User: How does a small protein grip a helical surface where leucines and aromatic rings lie among charged and polar side chains? The target is the flagellar protein FliJ from Hyphomicrobiales, and the design is a 63-residue minibinder.

Target: MAPPREKIFEKVALKQRLDVMRKSRSLAVLREELQKTESLCEQLDAILKDIMTRTGEQSVASLRADSWYRTNVLEQLKTLENRGQFLRTEINDANTELAKVRRKETRALEAARDQKRQRLEKAEQKRESELPLRNKRGVIR

Starting binder: DRSARRKLRALRRQAPLFRREIEEAEREDPEGADRFQRFASIISQRLSMEKDDAERRIRRERR

Predicted starting complex, target first:
Amino acid sequence: MAPPREKIFEKVALKQRLDVMRKSRSLAVLREELQKTESLCEQLDAILKDIMTRTGEQSVASLRADSWYRTNVLEQLKTLENRGQFLRTEINDANTELAKVRRKETRALEAARDQKRQRLEKAEQKRESELPLRNKRGVIR
Amino acid sequence: DRSARRKLRALRRQAPLFRREIEEAEREDPEGADRFQRFASIISQRLSMEKDDAERRIRRERR
């Protein structure tokens, strides 16, 4: 005997549910990495502000250090901003794929529910057709 | 098609800091050693994250 068709759809839904869990985990990692990237940008900005708001006389060595920091901090910020853009793109793509998998799970569950309803309706119709129904509506009131 | 090893090597080239001149200048600055250490820590963290990113990309491409 073949299993009811709703069981096939339930297996499909389970497969999608497991994929939702895996993709959700991967998305959490990407979001954590973006947060770390943004935190480093904030720390670099703080170094720039410290240098730019410094007052008082500076030696030649101190002025060279400030120039070096400005150049190198800006280079690091550019690199981290590029990583942030990459991560945002990855997160957007992952969200889109997660939404697709969630929709497949929902459709599979709905298909299982519809097949179960159809099977039960056919079983009820068959049961009614096998009964002696000649007296079913013989009494009028 | 770009080699994943080439991408990882390129990320490592962003690692070197120009330390000598900074260390000389910051011996005269009470906050200088702390500032340099904060900057170096940021760079170390960035390189670690980029190494992890590159390794994840390599594994994804080989599947």

Advisor: It has to cover the greasy groups without stranding charges away from water or a partner. All the structures and outcomes here are computed, and none has been confirmed by experiment. Each mutant is built on the running best and compared with it, and its changes carry forward only if the prediction improves.

User: What comes of changing the binder's glutamate 28 to leucine?

Advisor: Predicted binding stays about the same. Glu28, in the first helix, hydrogen-bonds to target Ser59, while leucine finds no steady partner, so that bond appears dispensable.

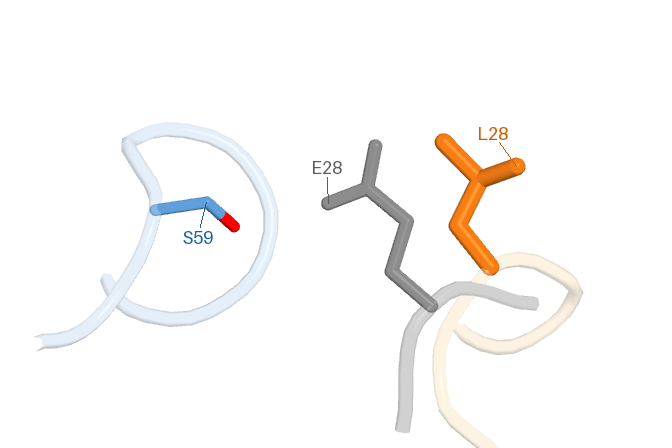
Glutamate 28 to leucine, with the old side chain gray, the new one orange and target Ser59 blue. Dashes in these pictures mark polar contacts in a single prediction; the text follows the consensus of the predictions, so the two can differ.

User: What about phenylalanine 39 to tryptophan with isoleucine 42 to tryptophan?

Advisor: This mutant is a far poorer predicted binder. In the second helix, Phe39 nestles among target Leu44, Ile47, Trp68, Tyr69, Asn72, Val73 and Gln76, and Ile42 meets target Leu40, Gln43 and Leu44. With two tryptophans, the binder cannot be placed reliably. Crowding is plausible, though either change could be responsible.

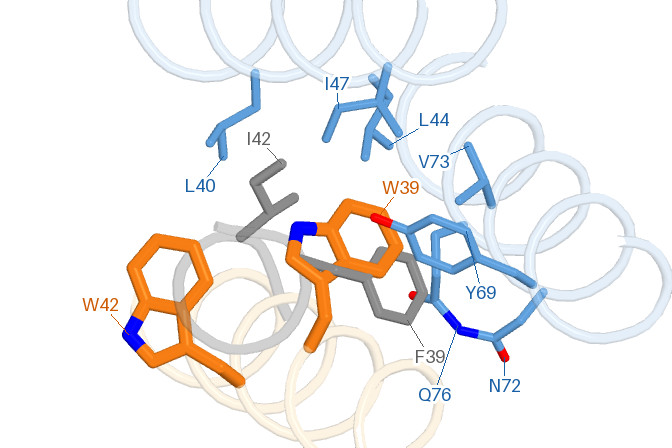
Phenylalanine 39 and isoleucine 42 to tryptophan, with target Leu40, Leu44, Tyr69 and Val73.

User: And arginine 35 to tyrosine?

Advisor: The modelled interface deteriorates. Arg35, in the second helix, lies against target Ile47, Ile51 and Tyr69, close to the like charge of target Arg54. Tyrosine touches target Asp50, Arg54 and Tyr69 but leaves both isoleucines. Removing the repulsion apparently does not repay the loss of a flexible, charged side chain.

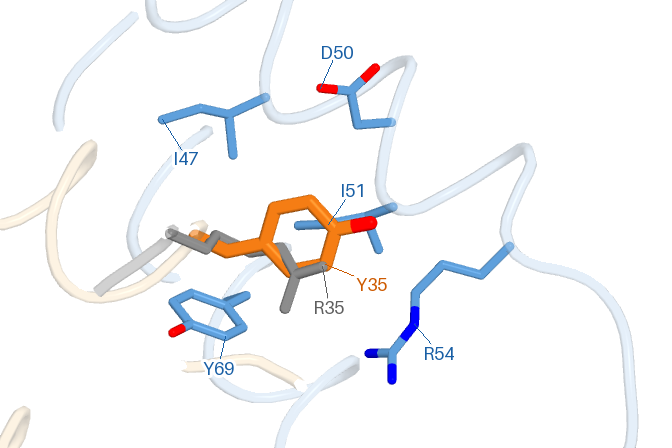
Arginine 35 to tyrosine, with target Ile47, Asp50, Ile51, Arg54 and Tyr69.

User: How does phenylalanine 36 to tyrosine fare?

Advisor: It is predicted to bind better and becomes the running best. This second-helix position trades a backbone hydrogen bond to target Tyr69 for packing against it. Binder Arg35 gains a salt bridge to target Asp66, and binder Ala25 reaches target Trp68, while some packing on target Ile47 and Ile51 is lost. The benefit may come from this wider resettling.

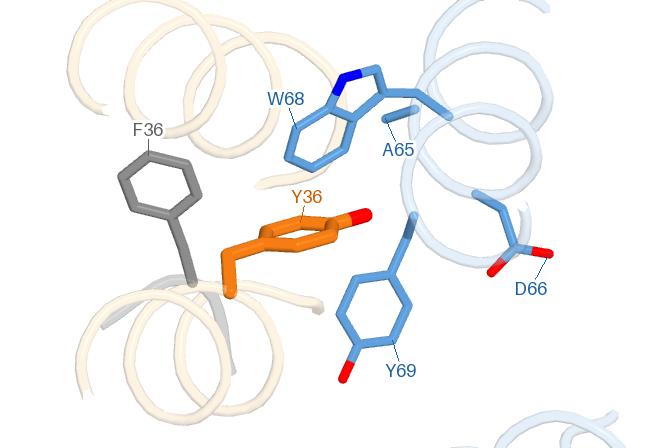
Phenylalanine 36 to tyrosine, with target Ala65, Asp66, Trp68 and Tyr69.

User: What of aspartate 29 to histidine, arginine 35 to tryptophan and methionine 49 to glutamine?

Advisor: Together they are expected to hurt badly. Asp29, in the binder's loop, loses its salt bridge to target Arg54. Trp35 hydrogen-bonds to target Asp50 but cannot keep the bridge to target Asp66. In the second helix, Gln49 retains methionine's contact with target Lys36 but not Leu40. The lost charge pairs are likely contributors, although no change is isolated.

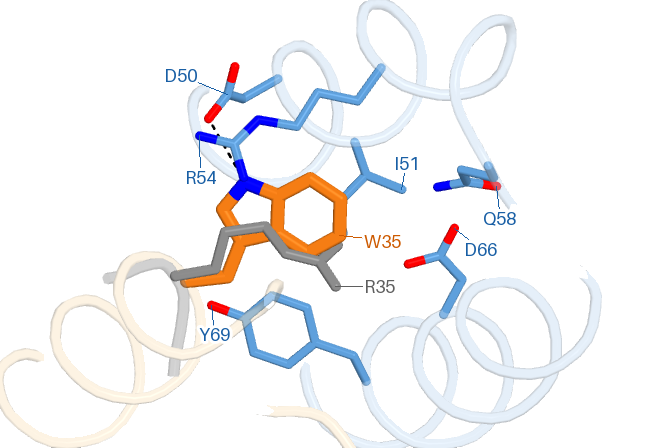
Arginine 35 to tryptophan, with target Asp50, Arg54, Asp66 and Tyr69.

User: And glutamate 28 to aspartate with arginine 56 to asparagine?

Advisor: The modelled interface holds roughly level. Asp28 stays against target Ala61 and adds a salt bridge to target Arg64, while position 56, far along the second helix, lets go of target Val29. The effects may cancel, or both may be small.

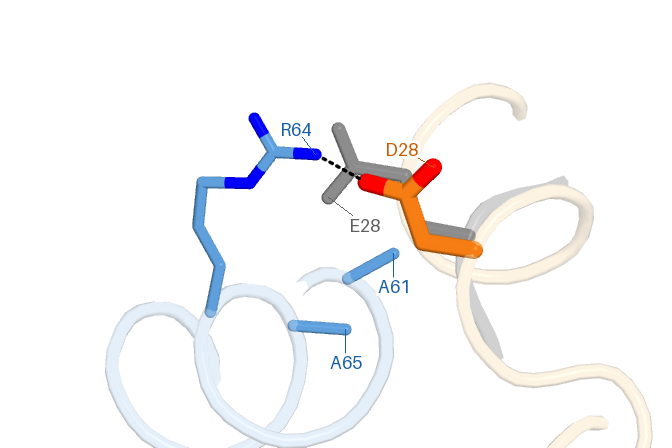
Glutamate 28 to aspartate, with target Ala61, Arg64 and Ala65.

User: What happens with phenylalanine 39 to lysine, glutamine 45 to leucine and arginine 56 to tryptophan?

Advisor: The mutant is predicted to bind far worse. No dependable arrangement emerges, where previously Gln45 touched target Leu40 and Arg56 touched target Val29. Putting a charge into Phe39's largely nonpolar surroundings is the likeliest cause, though unproven.

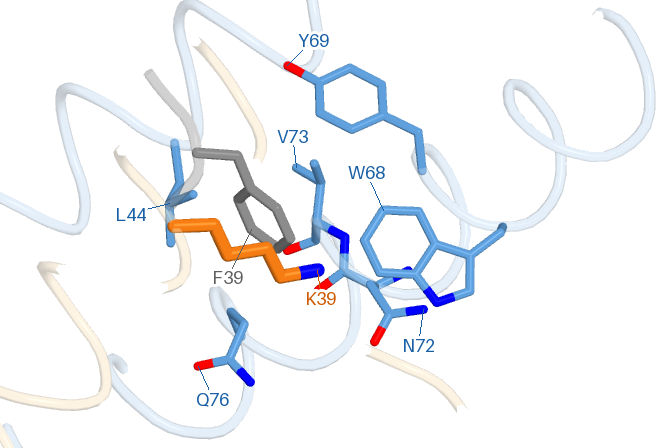
Phenylalanine 39 to lysine, overlaid on the earlier pose, with target Leu44, Trp68, Tyr69 and Val73.

User: How about glutamate 28 to histidine with arginine 60 to lysine?

Advisor: The modelled interface deteriorates sharply. His28 still touches target Ala61, and position 60, near the binder's end, loses only a glancing contact with target Ser26. Binder Ile22 leaves target Trp68 and binder Asp29 nears the like charge of target Asp66, but these shifts hardly explain so large a drop.

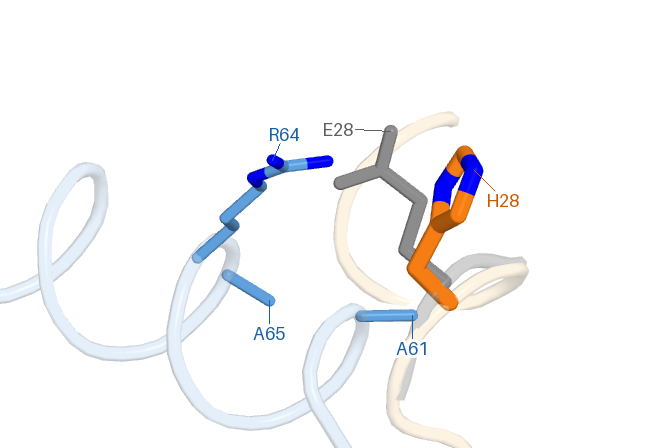
Glutamate 28 to histidine, with target Ala61, Arg64 and Ala65.

User: And aspartate 29 to serine, isoleucine 42 to alanine and arginine 56 to methionine?

Advisor: That is a much poorer predicted binder. Ser29 loses the bridge to target Arg54, Met56 leaves target Val29, and Ala42 reaches only target Leu44, giving up Leu40 and Gln43. The binder shifts position, perhaps because several footholds go at once.

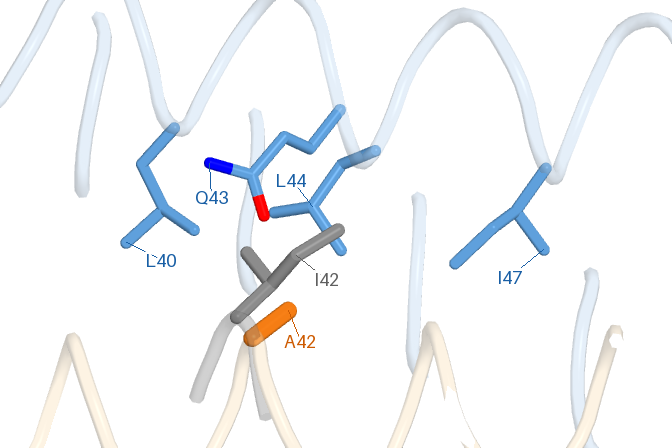
Isoleucine 42 to alanine, with target Leu40, Gln43, Leu44 and Ile47.

User: What does glutamate 50 to tryptophan do?

Advisor: It is expected to hurt. Glu50, in the second helix, grazes target Thr79 and Arg83, whereas tryptophan rests on Thr79. An acid near that arginine may be worth more than the added packing.

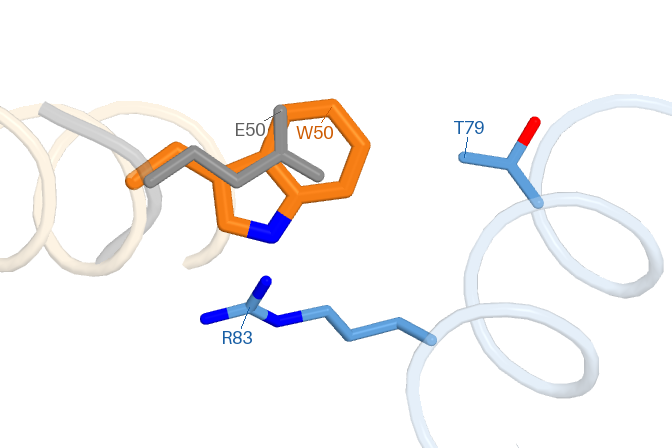
Glutamate 50 to tryptophan, with target Thr79 and Arg83.

User: What about tyrosine 36 to asparagine, arginine 46 to glutamate and arginine 56 to asparagine?

Advisor: Predicted binding is far worse, and the binder's placement becomes uncertain. The changes remove the ring against target Tyr69, the arginine on target Val29, and second-helix Arg46, which hydrogen-bonds to target Gln76 and lies along target Leu80. Their separate costs are unknown.

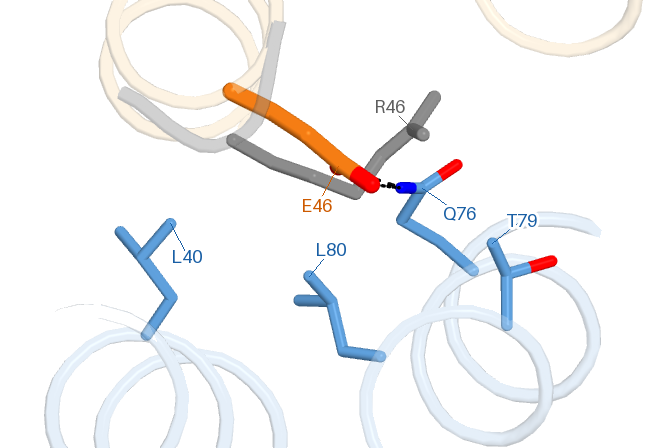
Arginine 46 to glutamate, with target Leu40, Gln76, Thr79 and Leu80.

User: And isoleucine 42 to valine with glutamine 45 to leucine?

Advisor: The pair makes a poorer predicted binder. Val42 still meets target Leu40, Gln43 and Leu44, and Leu45 still meets target Leu40, so the contacts offer no clear explanation. Valine may fill the space less fully, or position 45 may prefer a polar tip.

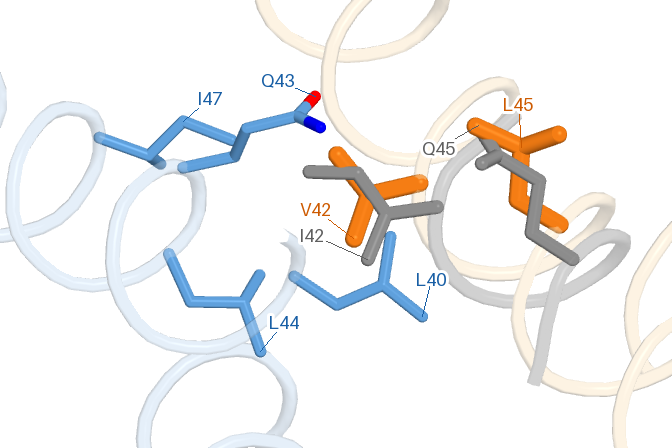
Isoleucine 42 to valine and glutamine 45 to leucine, with target Leu40, Gln43 and Leu44.

User: How do alanine 40 to glycine and methionine 49 to leucine fare?

Advisor: The modelled interface improves, and both changes join the running best. Binder position 40, in the second helix, has no steady target partner before or after. Leu49 keeps target Lys36 but leaves target Leu40, and binder Arg35 loses a backbone hydrogen bond to target Tyr69. These contacts do not explain the gain, though the less flexible leucine may cost less to hold in place.

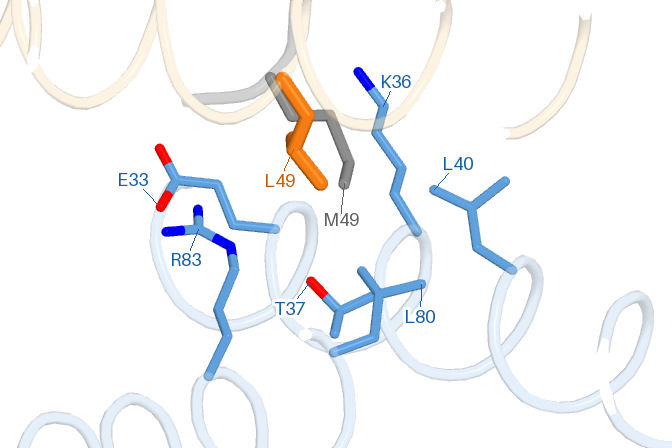
Methionine 49 to leucine, with target Glu33, Lys36, Leu40 and Arg83.

User: What of phenylalanine 39 to methionine with leucine 49 to glutamate?

Advisor: They are expected to hurt greatly, leaving no trustworthy model of the complex. Methionine is nonpolar but lacks the flat ring that sat among target Trp68, Tyr69 and Val73, and glutamate puts a charge where leucine touched target Lys36. Either could matter.

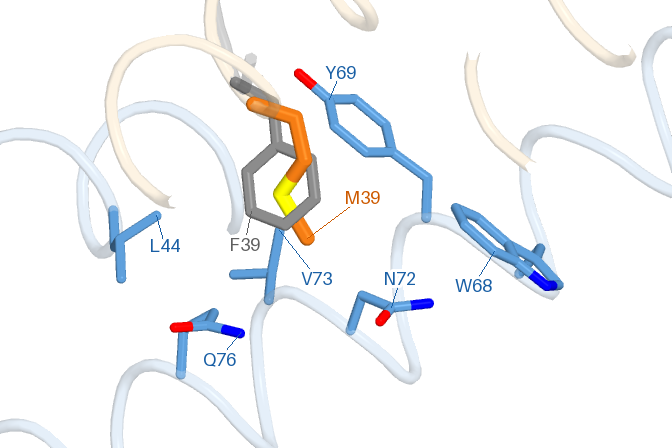
Phenylalanine 39 to methionine, with target Leu44, Trp68, Tyr69 and Val73.

User: And glutamate 50 to leucine?

Advisor: The mutant is predicted to bind much worse. In the running best, Glu50 lies against target Arg83, whereas leucine has no lasting partner. The binder's first helix also loses contacts with target Trp68 and Ala61, suggesting the disturbance spreads.

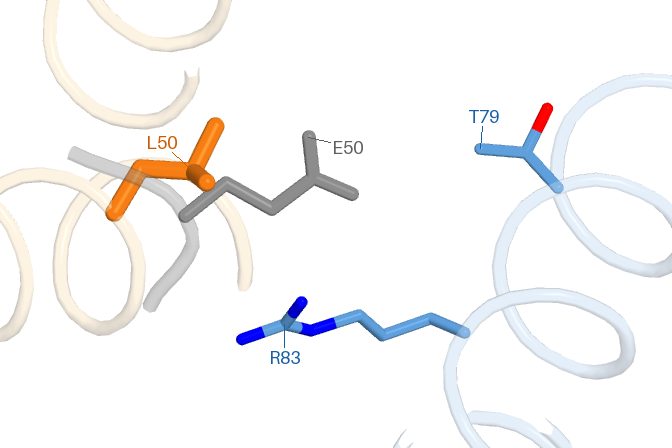
Glutamate 50 to leucine, with target Thr79 and Arg83.

User: What about glutamate 50 to valine?

Advisor: The modelled interface deteriorates. Valine loses target Arg83, and the salt bridge from binder Arg57 to target Glu90 disappears. With three nonpolar replacements of different sizes all faring worse, the charge at position 50 probably matters.

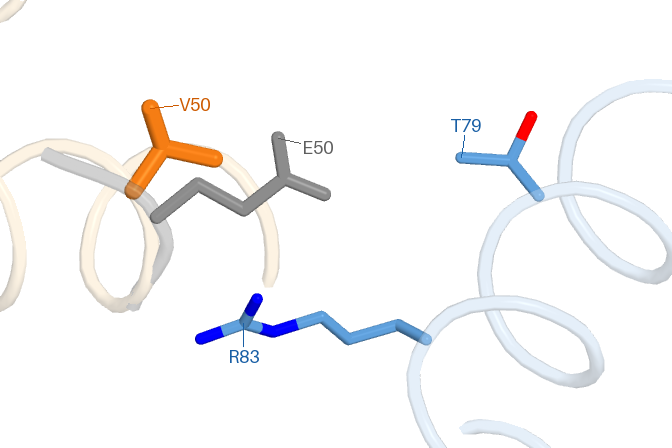
Glutamate 50 to valine, with target Thr79 and Arg83.

User: How does aspartate 53 to lysine turn out?

Advisor: It gives a far poorer predicted binder. Asp53, in the second helix, bridges to target Arg83 while sitting near target Glu33. Lysine reverses this, pairing with the glutamate and facing the arginine's like charge. Binder Glu50 and Arg57 also lose their partners, so pairing with target Arg83 seems the more valuable option.

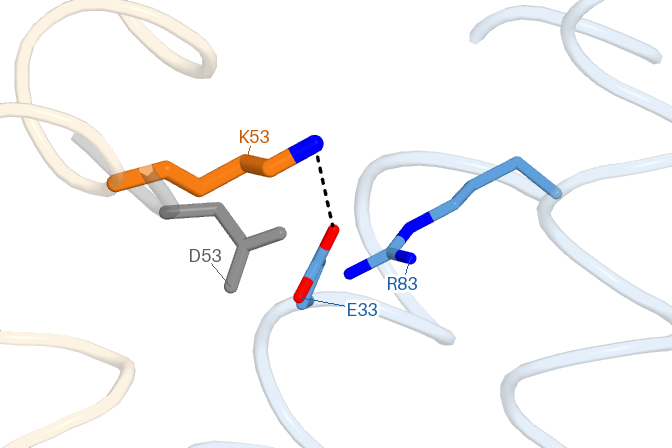
Aspartate 53 to lysine, with target Glu33 and Arg83.

User: And glutamate 21 to tyrosine?

Advisor: This change is expected to hurt. Either side chain rests on target Trp68 from the first helix, but with tyrosine, binder Ile22 leaves that ring and binder Asp29 loses its bridge to target Arg54. The extra bulk may displace its neighbours.

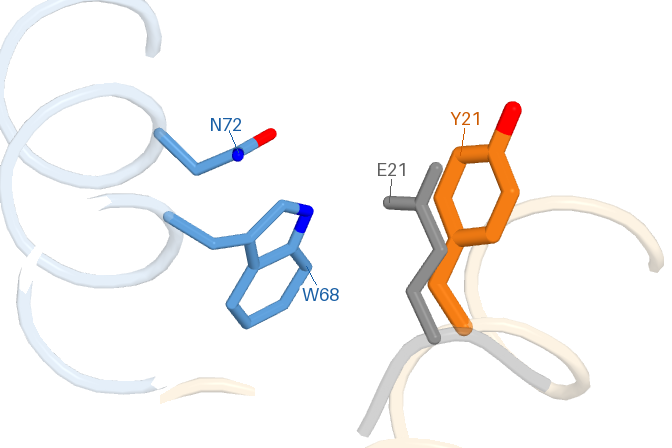
Glutamate 21 to tyrosine, with target Trp68 and Asn72.

User: What about arginine 2 to serine, glutamate 28 to leucine and isoleucine 43 to valine?

Advisor: This is a better predicted binder and becomes the running best. Position 2, in the opening loop, has no steady contact either way. Leu28 keeps target Ala61, and second-helix Val43 keeps target Gln76, so the contacts leave the gain unexplained. Leu28 alone made little difference in the starting design, and no single change can take the credit.

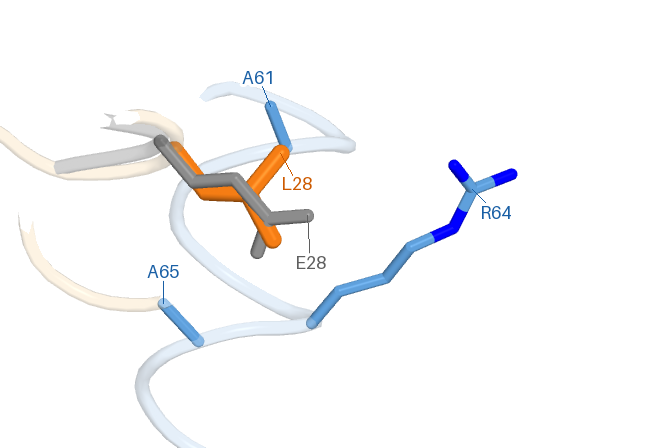
Glutamate 28 to leucine, with target Ala61, Arg64 and Ala65.

User: Which design is best overall?

Advisor: That mutant, which is predicted to bind far better than the start. It carries Ser2, Leu28, Tyr36, Gly40, Val43 and Leu49.

Its sequence: DSSARRKLRALRRQAPLFRREIEEAERLDPEGADRYQRFGSIVSQRLSLEKDDAERRIRRERR

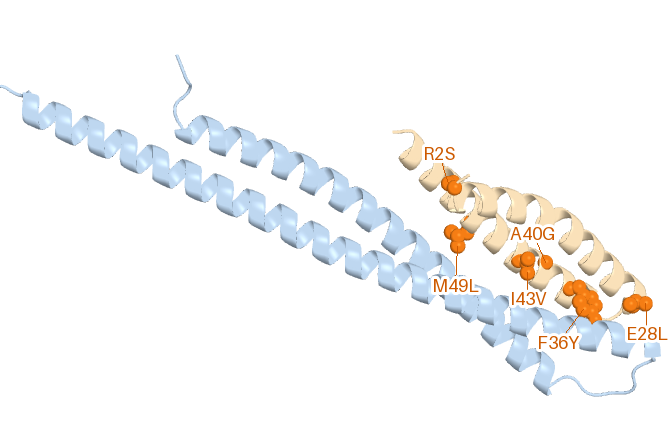
The final complex, with the target pale blue, the binder pale orange and side chains that differ from the start as orange spheres.

User: What does this target want from a binder?

Advisor: The predictions favor a nonpolar centre flanked by matched charges. At the centre, they favor phenylalanine at binder position 39 among target Leu44, Trp68, Tyr69 and Val73, isoleucine at 42 against target Leu40 and Leu44, and tyrosine at 36 on target Tyr69. Binder Arg46 offers a hydrogen bond to target Gln76 and a long chain for packing, while binder Glu21, Ile22 and Ala25 cover target Trp68.

On one flank, binder Asp29, Arg35 and Arg38 pair with target Arg54, Asp66 and Asp50, respectively. On the other, acids at binder positions 50 and 53 meet target Arg83, and binder Arg56 and Arg57 pair with target Glu33 and Glu90.

The predictions argue against nonpolar residues at binder position 50, lysine at 53, and tyrosine at 21 or 35. They also disfavor replacing Phe39 or resizing Ile42, although that evidence comes only from combined changes.